The target is an SprT-like domain-containing protein from Clostridiaceae.

Target sequence: MNKIWLVEDIKLVIDEIGSKWNYPCNIKVEISKRAKKRMGAFFFKNNNGKIEPIKFVFAQDLVSGAYEESIVKEVIIHEYLHYYCDTTTNKSNGHNKFFKECCIKSNISDSTKFKYYNNKENALKKYRYKIFCSKCNRLVCVHARRDAAENKIKKYISSCCKERLYLVD

Starting minibinder sequence: NEEEDADIDRLIELLGQLLEVEEQIDEVEALLEAFGEDNKELQRELRRLKREFRRIRRELMALARYMARRYGIGFRPFNEFYPEQ

The predicted pose of the binder on its target:
């Protein structure tokens, strides 16, 4: 289990990157149970052409020990850079060239997509109940819960061979 | 104000739902890679999840546009779920 982050821990990362960029950030940091996985977001108000920051929001899932420290820092720095880019230019930069250049200078990915899972091993561990065709032994489907898997074998036959299914745990 | 906060909370909820469906898509894609891209059950589940993803994204984008129009509120999520422009 990795580090569990409090709001104050997040603020320390923001203070560090803000000092590095000579552009401090003191806006509110929230941890949200509604936000999932590696969610981070910067919220702002456009008040007659001026970008006024509101807050950062990070998922409880992000900061609860599911992710390595470097991954959590990358999400925090990514959101700081949105704050930096939009408030210094007073316009929406999104993930444009300027924003991506800032990511490169901060040694974080400029990608707007992360994979939540490393690979098929994690998916196979999660979906531990595997259902096969009794004739050809090909995988038909998978389930994370035994009751769902047992219901499937009772109610269905394989589409490939029209034969009974069997469960492997 | 309370209306703004409620809409921000709803937006965060939709983002969370979208990320959950995206994770399920990634899981099914990994299973297809492991067990064969021609697995009909996994392909059907993938299509279902992609339809759900598009539905939630449409709702998210509609709320985001409403909040921009009504309050001037914008947001910059880590994950990209709608067009940059």
């Amino acid at each position: 289990m990795n580090k569990i982050w409090l709001v104050e821990d997040i603020k320390l990362v923001i203070d560090e990157i803000g000092s590095k960029w000579n552009y401090p950030c003191n806006i509110k940091v929230e941890i949200s149970k509604r936000a999932k996985k590696r969610m981070g977001a910067f919220f702002f108000k456009n008040n007659n052409g001026k970008i006024e920051p509101i807050k950062f929001v990070f998922a409880q899932d992000l900061v609860s020990g599911a992710y390595e420290e470097s991954i959590v820092k990358e999400v925090i720095i990514h959101e700081y850079l949105h704050y930096y880019c939009d408030t210094t230019t007073n316009k929406s930069n999104g993930h444009n060239k300027f924003f991506k250049e800032c990511c490169i200078k901060s040694n974080i990915s400029d990608s707007t997509k992360f994979k939540y899972y490393n690979n098929k091993e994690n998916a196979l561990k999660k979906y531990r109940y595997k259902i096969f065709c009794s004739k050809c032994n090909r995988l038909v489907c998978v389930h994370a819960r035994r009751d769902a898997a047992e219901n499937k074998i009772k109610k269905y036959i394989s589409s490939c061979c029209k034969e009974r299914l069997y469960l492997v745990d | 104000n309370e209306e703004e906060d409620a809409d921000i909370d709803r937006l965060i909820e939709l983002l969370g739902q979208l990320l959950e469906v995206e994770e399920q898509i990634d899981e099914v894609e990994a299973l297809l890679e492991a067990f064969g891209e021609d697995n009909k059950e996994l392909q059907r589940e993938l299509r279902r999840l992609k339809r759900e993803f598009r539905r939630i994204r449409r709702e998210l984008m509609a709320l985001a546009r409403y909040m921009a129009r009504r309050y001037g509120i914008g947001f910059r999520p880590f994950n990209e779920f709608y067009p940059e422009q």

All structures here are computed, and the effect of each swap is inferred from the modelled interface rather than measured.

The first variant changes the binder from L to G at position 19, E to Q at 22, G to Y at 72 and F to I at 75. Its predicted binding is essentially unchanged, so the starting design remains the incumbent. In the binder's first helix, G19 gives up the leucine's contact with target M39. On the binder's strand, I75 still lies against target F43 and also reaches A41, while Y72 retains the backbone hydrogen bond to target N46.

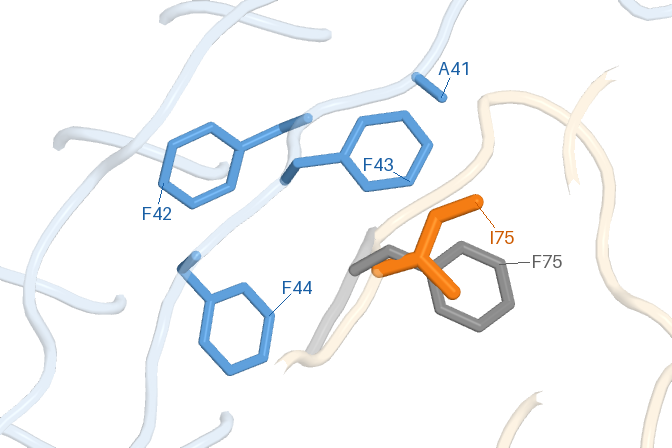
F to I at binder position 75 near target A41 and F43, with the old side chain gray, the new one orange and target residues blue. In every panel, a dashed line is a polar contact in that particular model; some don't hold up in repeat predictions, and the text doesn't count them.

The next variant combines D to K at position 26, E to A at 27 and F to L at 75. It is predicted to bind more weakly and is dropped. Binder E27, in the first helix, forms a salt bridge with target K126 and a hydrogen bond with Y127. Alanine can make neither and only meets target A123, which plausibly explains the decline. Binder L75 stays against target F43, and K26 makes little contact.

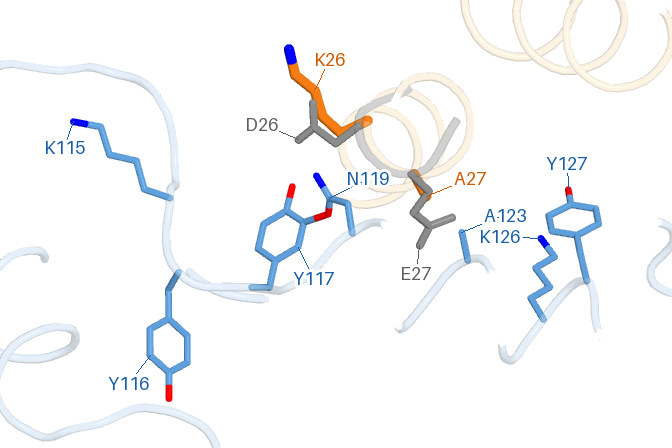
E to A at position 27 and D to K at 26, with target Y117, N119, A123, K126 and Y127.

Swapping L to I at position 15, E to V at 22, A to E at 34 and R to I at 76 leaves predicted binding level with the incumbent, which stays. Binder I76 keeps the strand's backbone pairing with target F42 but lacks the arginine's polar links to D86 and S92. Binder E34 gains a salt bridge to target K120, so a loss and a gain may offset each other.

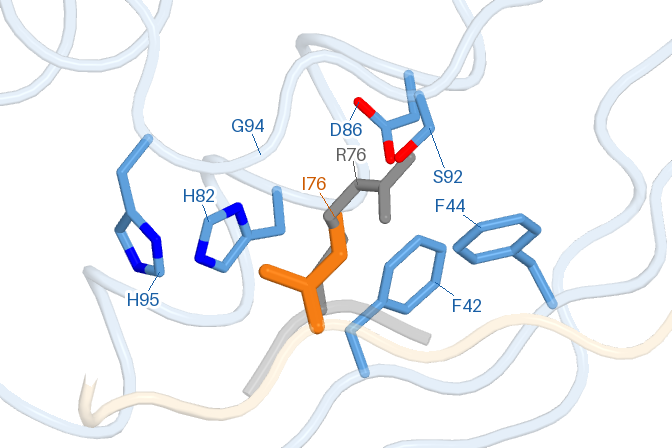
R to I at position 76, with target F42, F44, H82, D86 and S92.

A variant with E to R at position 27, A to D at 34, D to L at 38 and N to R at 39 is predicted to bind much more weakly and is discarded. The model cannot place it reliably on the target, so only the old contacts offer clues. The swaps remove the acids paired with target K126 and R138, along with the asparagine bonded to the backbone of L139. Binder R27 would also bring a positive charge toward target K126.

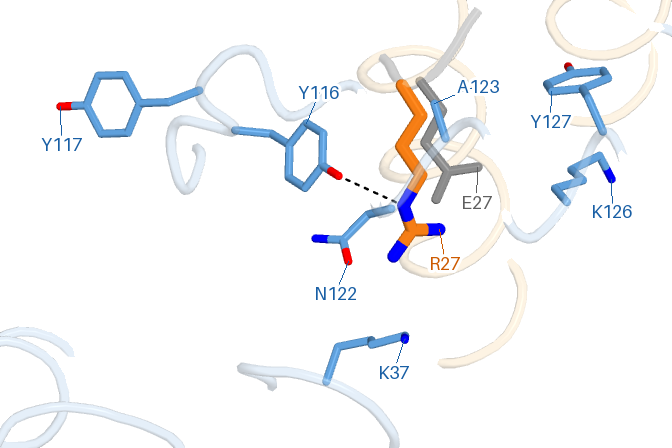
E to R at position 27, with target A123, K126 and Y127.

With L to V at position 31, L to F at 42, F to M at 75 and N to S at 79, predicted binding holds steady and the incumbent is retained. The shorter binder V31 touches target Y127 but no longer A123, while F42 in the binder's second helix reaches target Y127 and V142, possibly compensating. Binder D38 and N39 lose their bonds to target R138 and L139, which suggests those links are not indispensable.

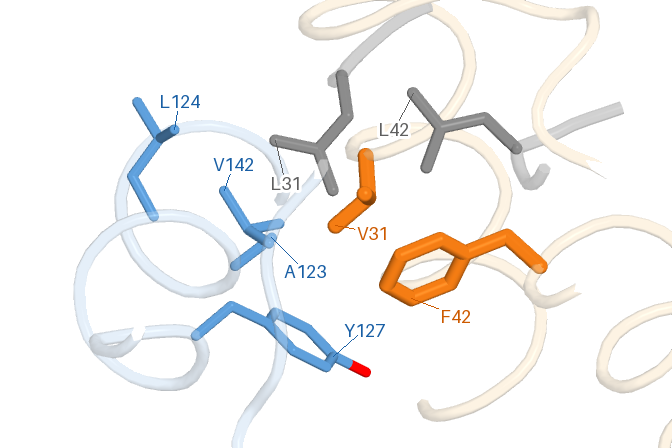
L to V at position 31 and L to F at 42, with target A123, Y127 and V142.

Another variant carries E to K at position 23, Y to D at 71 and N to L at 79. Much weaker binding is predicted, and none of these swaps is kept. Binder E23 pairs with target K37 and hydrogen-bonds to Y117, whereas K23 loses both bonds and sits near the positive charges of target K37 and K126. This reversal is the likeliest cause, since binder positions 71 and 79 only graze the target before and after.

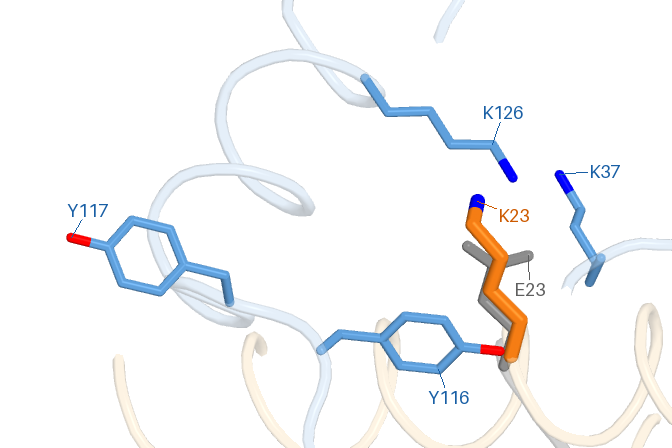
E to K at position 23, with target K37, Y116, Y117 and K126.

The swaps I to V at position 12, E to R at 37 and R to N at 76 give a variant predicted to bind more tightly, and it becomes the incumbent. Binder V12 preserves the isoleucine's contacts, including target M39, F43 and V57, and R37 has no stable partner. Binder N76 hydrogen-bonds to target D86 and S92, and the neighbouring P77 backbone now bonds to target H82 and H95. A compact polar side chain may let the strand settle better, although no swap is tested alone.

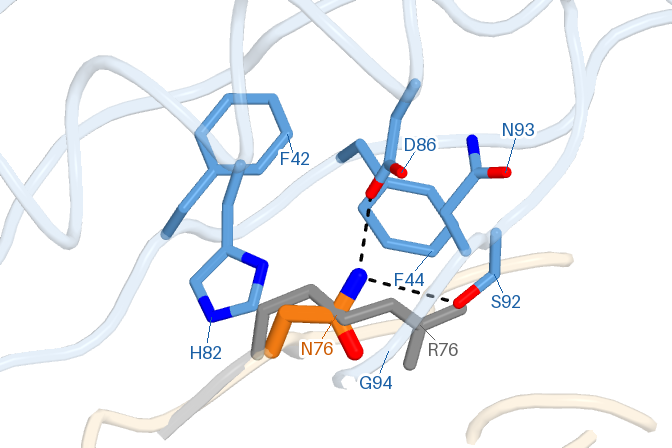
R to N at position 76, with target F42, H82, D86 and S92.

Adding Q to N at position 24, F to S at 75, P to A at 77 and E to K at 84 makes no appreciable difference to predicted binding, so the incumbent stands. Binder N24 gains a hydrogen bond to target K126, while A77 exchanges the backbone bonds to target H82 and H95 for contact with A41. Even the small S75 still touches target F43, suggesting that this strand position does not need an aromatic ring.

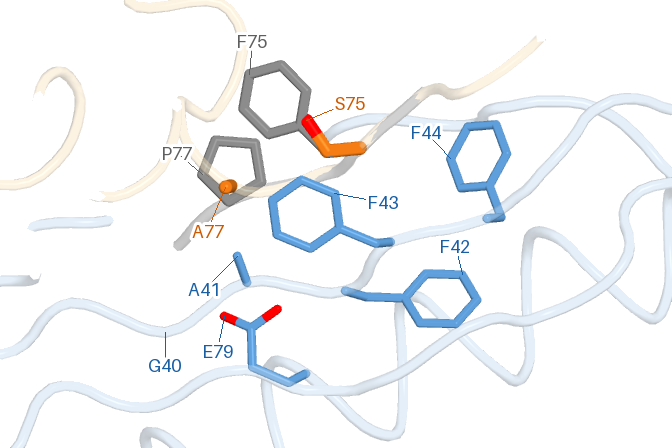
P to A at position 77 and F to S at 75, with target A41 and F43.

The next set is I to F at position 8, V to M at 12, E to Q at 22 and G to Q at 72. The variant is predicted to bind more weakly and is not adopted. Binder Q72 lacks the backbone hydrogen bond to target N46, and binder E4 loses its salt bridge to target K45. The bulkier F8 and M12 both still meet target F43 and may shift the helix. Size alone seems not to explain the lost bond at 72, since tyrosine kept it.

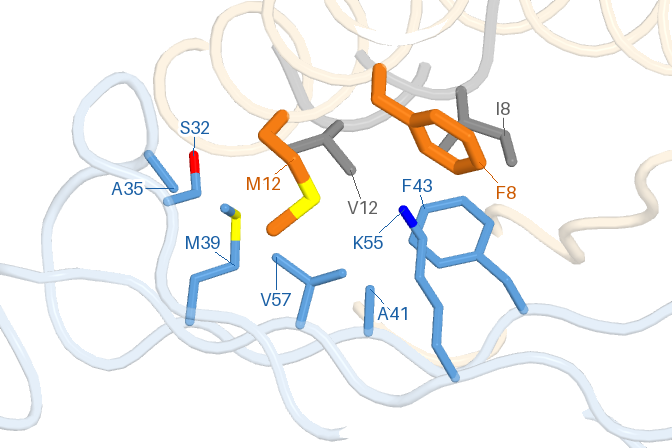
V to M at position 12 and I to F at 8, with target M39, F43, K55 and V57.

Combining G to Q at position 16, E to Y at 22, L to T at 31 and F to K at 78 yields far weaker predicted binding, and the incumbent is kept. Binder K78, in the loop after the strand, retains the backbone bonds but puts a charge where a ring lay against target V75 and H78. Binder T31 no longer contacts target A123 or Y127, and binder E27 loses its salt bridge to target K126. Either change could outweigh the new contacts made by binder Q16 and Y22.

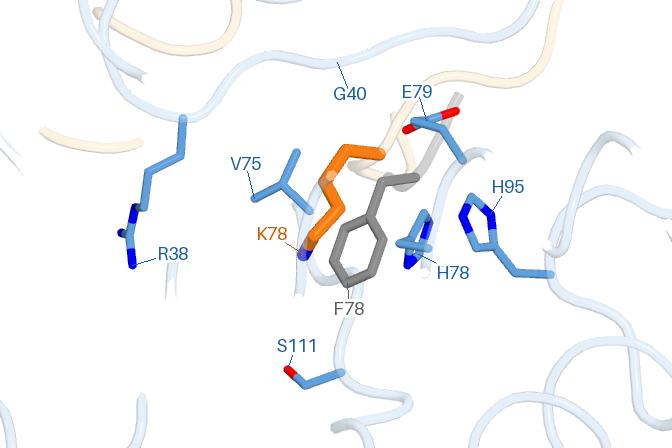
F to K at position 78, with target G40, V75, H78 and E79.

A variant bearing I to F at position 8, E to K at 23, F to H at 35 and G to L at 74 is predicted to bind much more weakly and is set aside. Binder K23 again forfeits the salt bridge to target K37. At the end of the binder's first helix, the more polar H35 keeps target L124 and L139 but loses K130, while binder L74 maintains backbone pairing with target F44. The charge reversal is a recurring suspect, though F8 also appeared in a variant with weaker predicted binding.

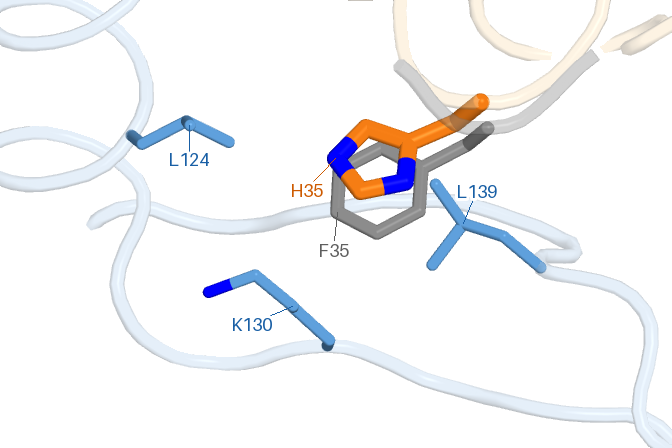
F to H at position 35, with target L124, K130 and L139.

Predicted binding is weaker with L to V at position 11, L to A at 15, F to Y at 78 and E to Y at 80, so these swaps go no further. Binder Y78 loses the backbone bonds to target G40, H78, E79 and H95, as well as contact with V75. Binder Y80 no longer holds target H95 or T112. The loop appears displaced, perhaps because the added hydroxyl at 78 fits poorly. The smaller binder V11 and A15 still reach target F43 and M39, respectively.

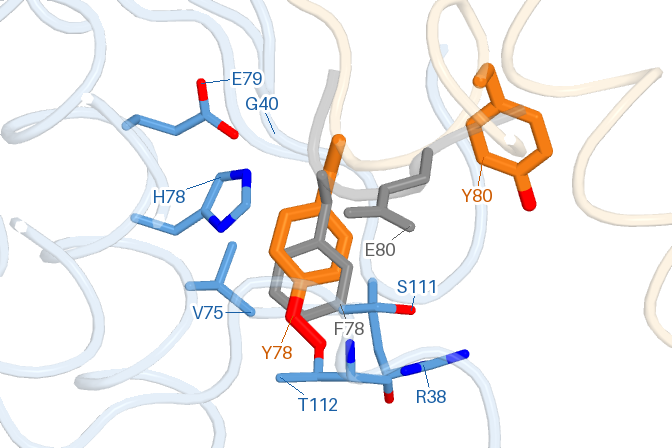
F to Y at position 78 and E to Y at 80, with target G40, V75, H78 and T112.

For D to K at position 9, L to Y at 11, D to N at 26 and D to E at 38, the prediction is much weaker binding, and the incumbent stays. Binder N26 and E38 lose salt bridges to target K113 and R138. Binder K9 brings a positive charge near target R34 and scarcely contacts it, while binder Y11 remains against target F43. The contacts do not single out a cause for so large a decline.

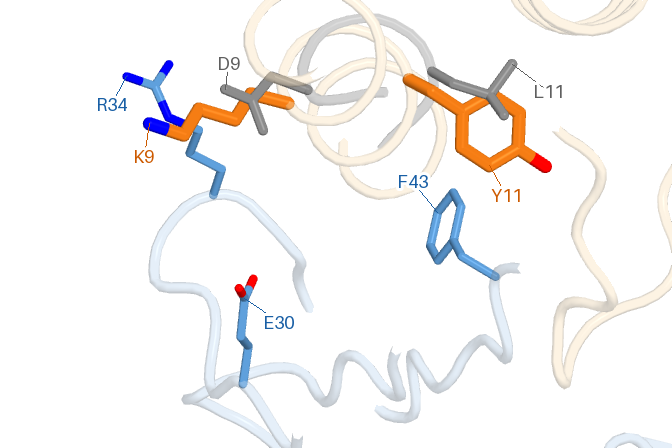
D to K at position 9 and L to Y at 11, with target E30, R34 and F43.

The variant with E to R at position 20, E to R at 23, P to R at 77 and E to Q at 80 is predicted to bind far more weakly and is dropped. Binder R20 loses contact with target K37, and R23 faces the like charges of target K37 and R38. Binder R77 and Q80 keep their main partners and add hydrogen bonds, so repulsion at this basic target loop is the more likely explanation.

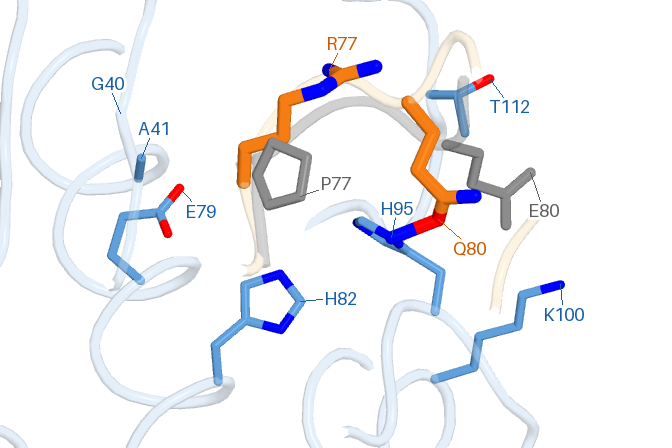
P to R at position 77 and E to Q at 80, with target A41, H82, H95 and T112.

A variant with D to E at position 9, L to E at 19, D to S at 26 and E to D at 80 is predicted to bind more tightly and replaces the incumbent. Binder E19 forms a salt bridge with target R38 and hydrogen bonds to the backbone of R38 and M39. An acid suits this basic loop and plausibly contributes, although it is not tested alone. Binder E9 gains a hydrogen bond to target S32, and D80 stays against target H95. Binder S26 gives up the salt bridge to target K113, so that pair appears dispensable.

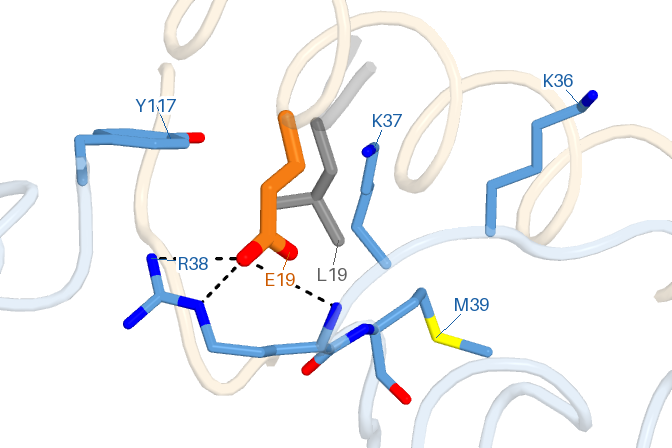
L to E at position 19, with target K37, R38 and M39.

This last incumbent is the best design overall and is predicted to bind more tightly than the start. It carries the binder substitutions E9, V12, E19, S26, R37, N76 and D80.

Final sequence: NEEEDADIERLVELLGQLEEVEEQISEVEALLEAFGRDNKELQRELRRLKREFRRIRRELMALARYMARRYGIGFNPFNDFYPEQ

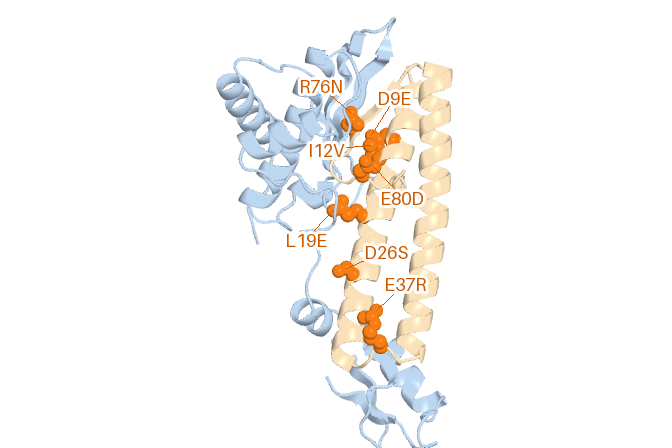
The final complex, with the target pale blue, the binder pale orange and side chains that differ from the start as orange spheres.

The predictions favor a binder helix with acids at positions 19, 23 and 27, facing target R38, K37 and K126. They favor moderately sized nonpolar residues at binder positions 8, 11, 12 and 15 over target M39 and F43, with leucine or valine at 31 and phenylalanine at 35 against the target surface around L124, Y127 and L139. Binder positions 72 to 78 pair through their backbone with target N46, F44, F42 and G40. In that stretch, position 75 tolerates varied side chains, asparagine at 76 suits target D86 and S92, and phenylalanine at 78 suits target V75 and H78.

The clearest thing to avoid is positive charge at binder positions 23 and 27. Bulkier residues at 8 and 12 and polar replacements at 35 and 78 also accompany weaker predicted binding. Because every variant combines several swaps, each of these preferences remains an inference.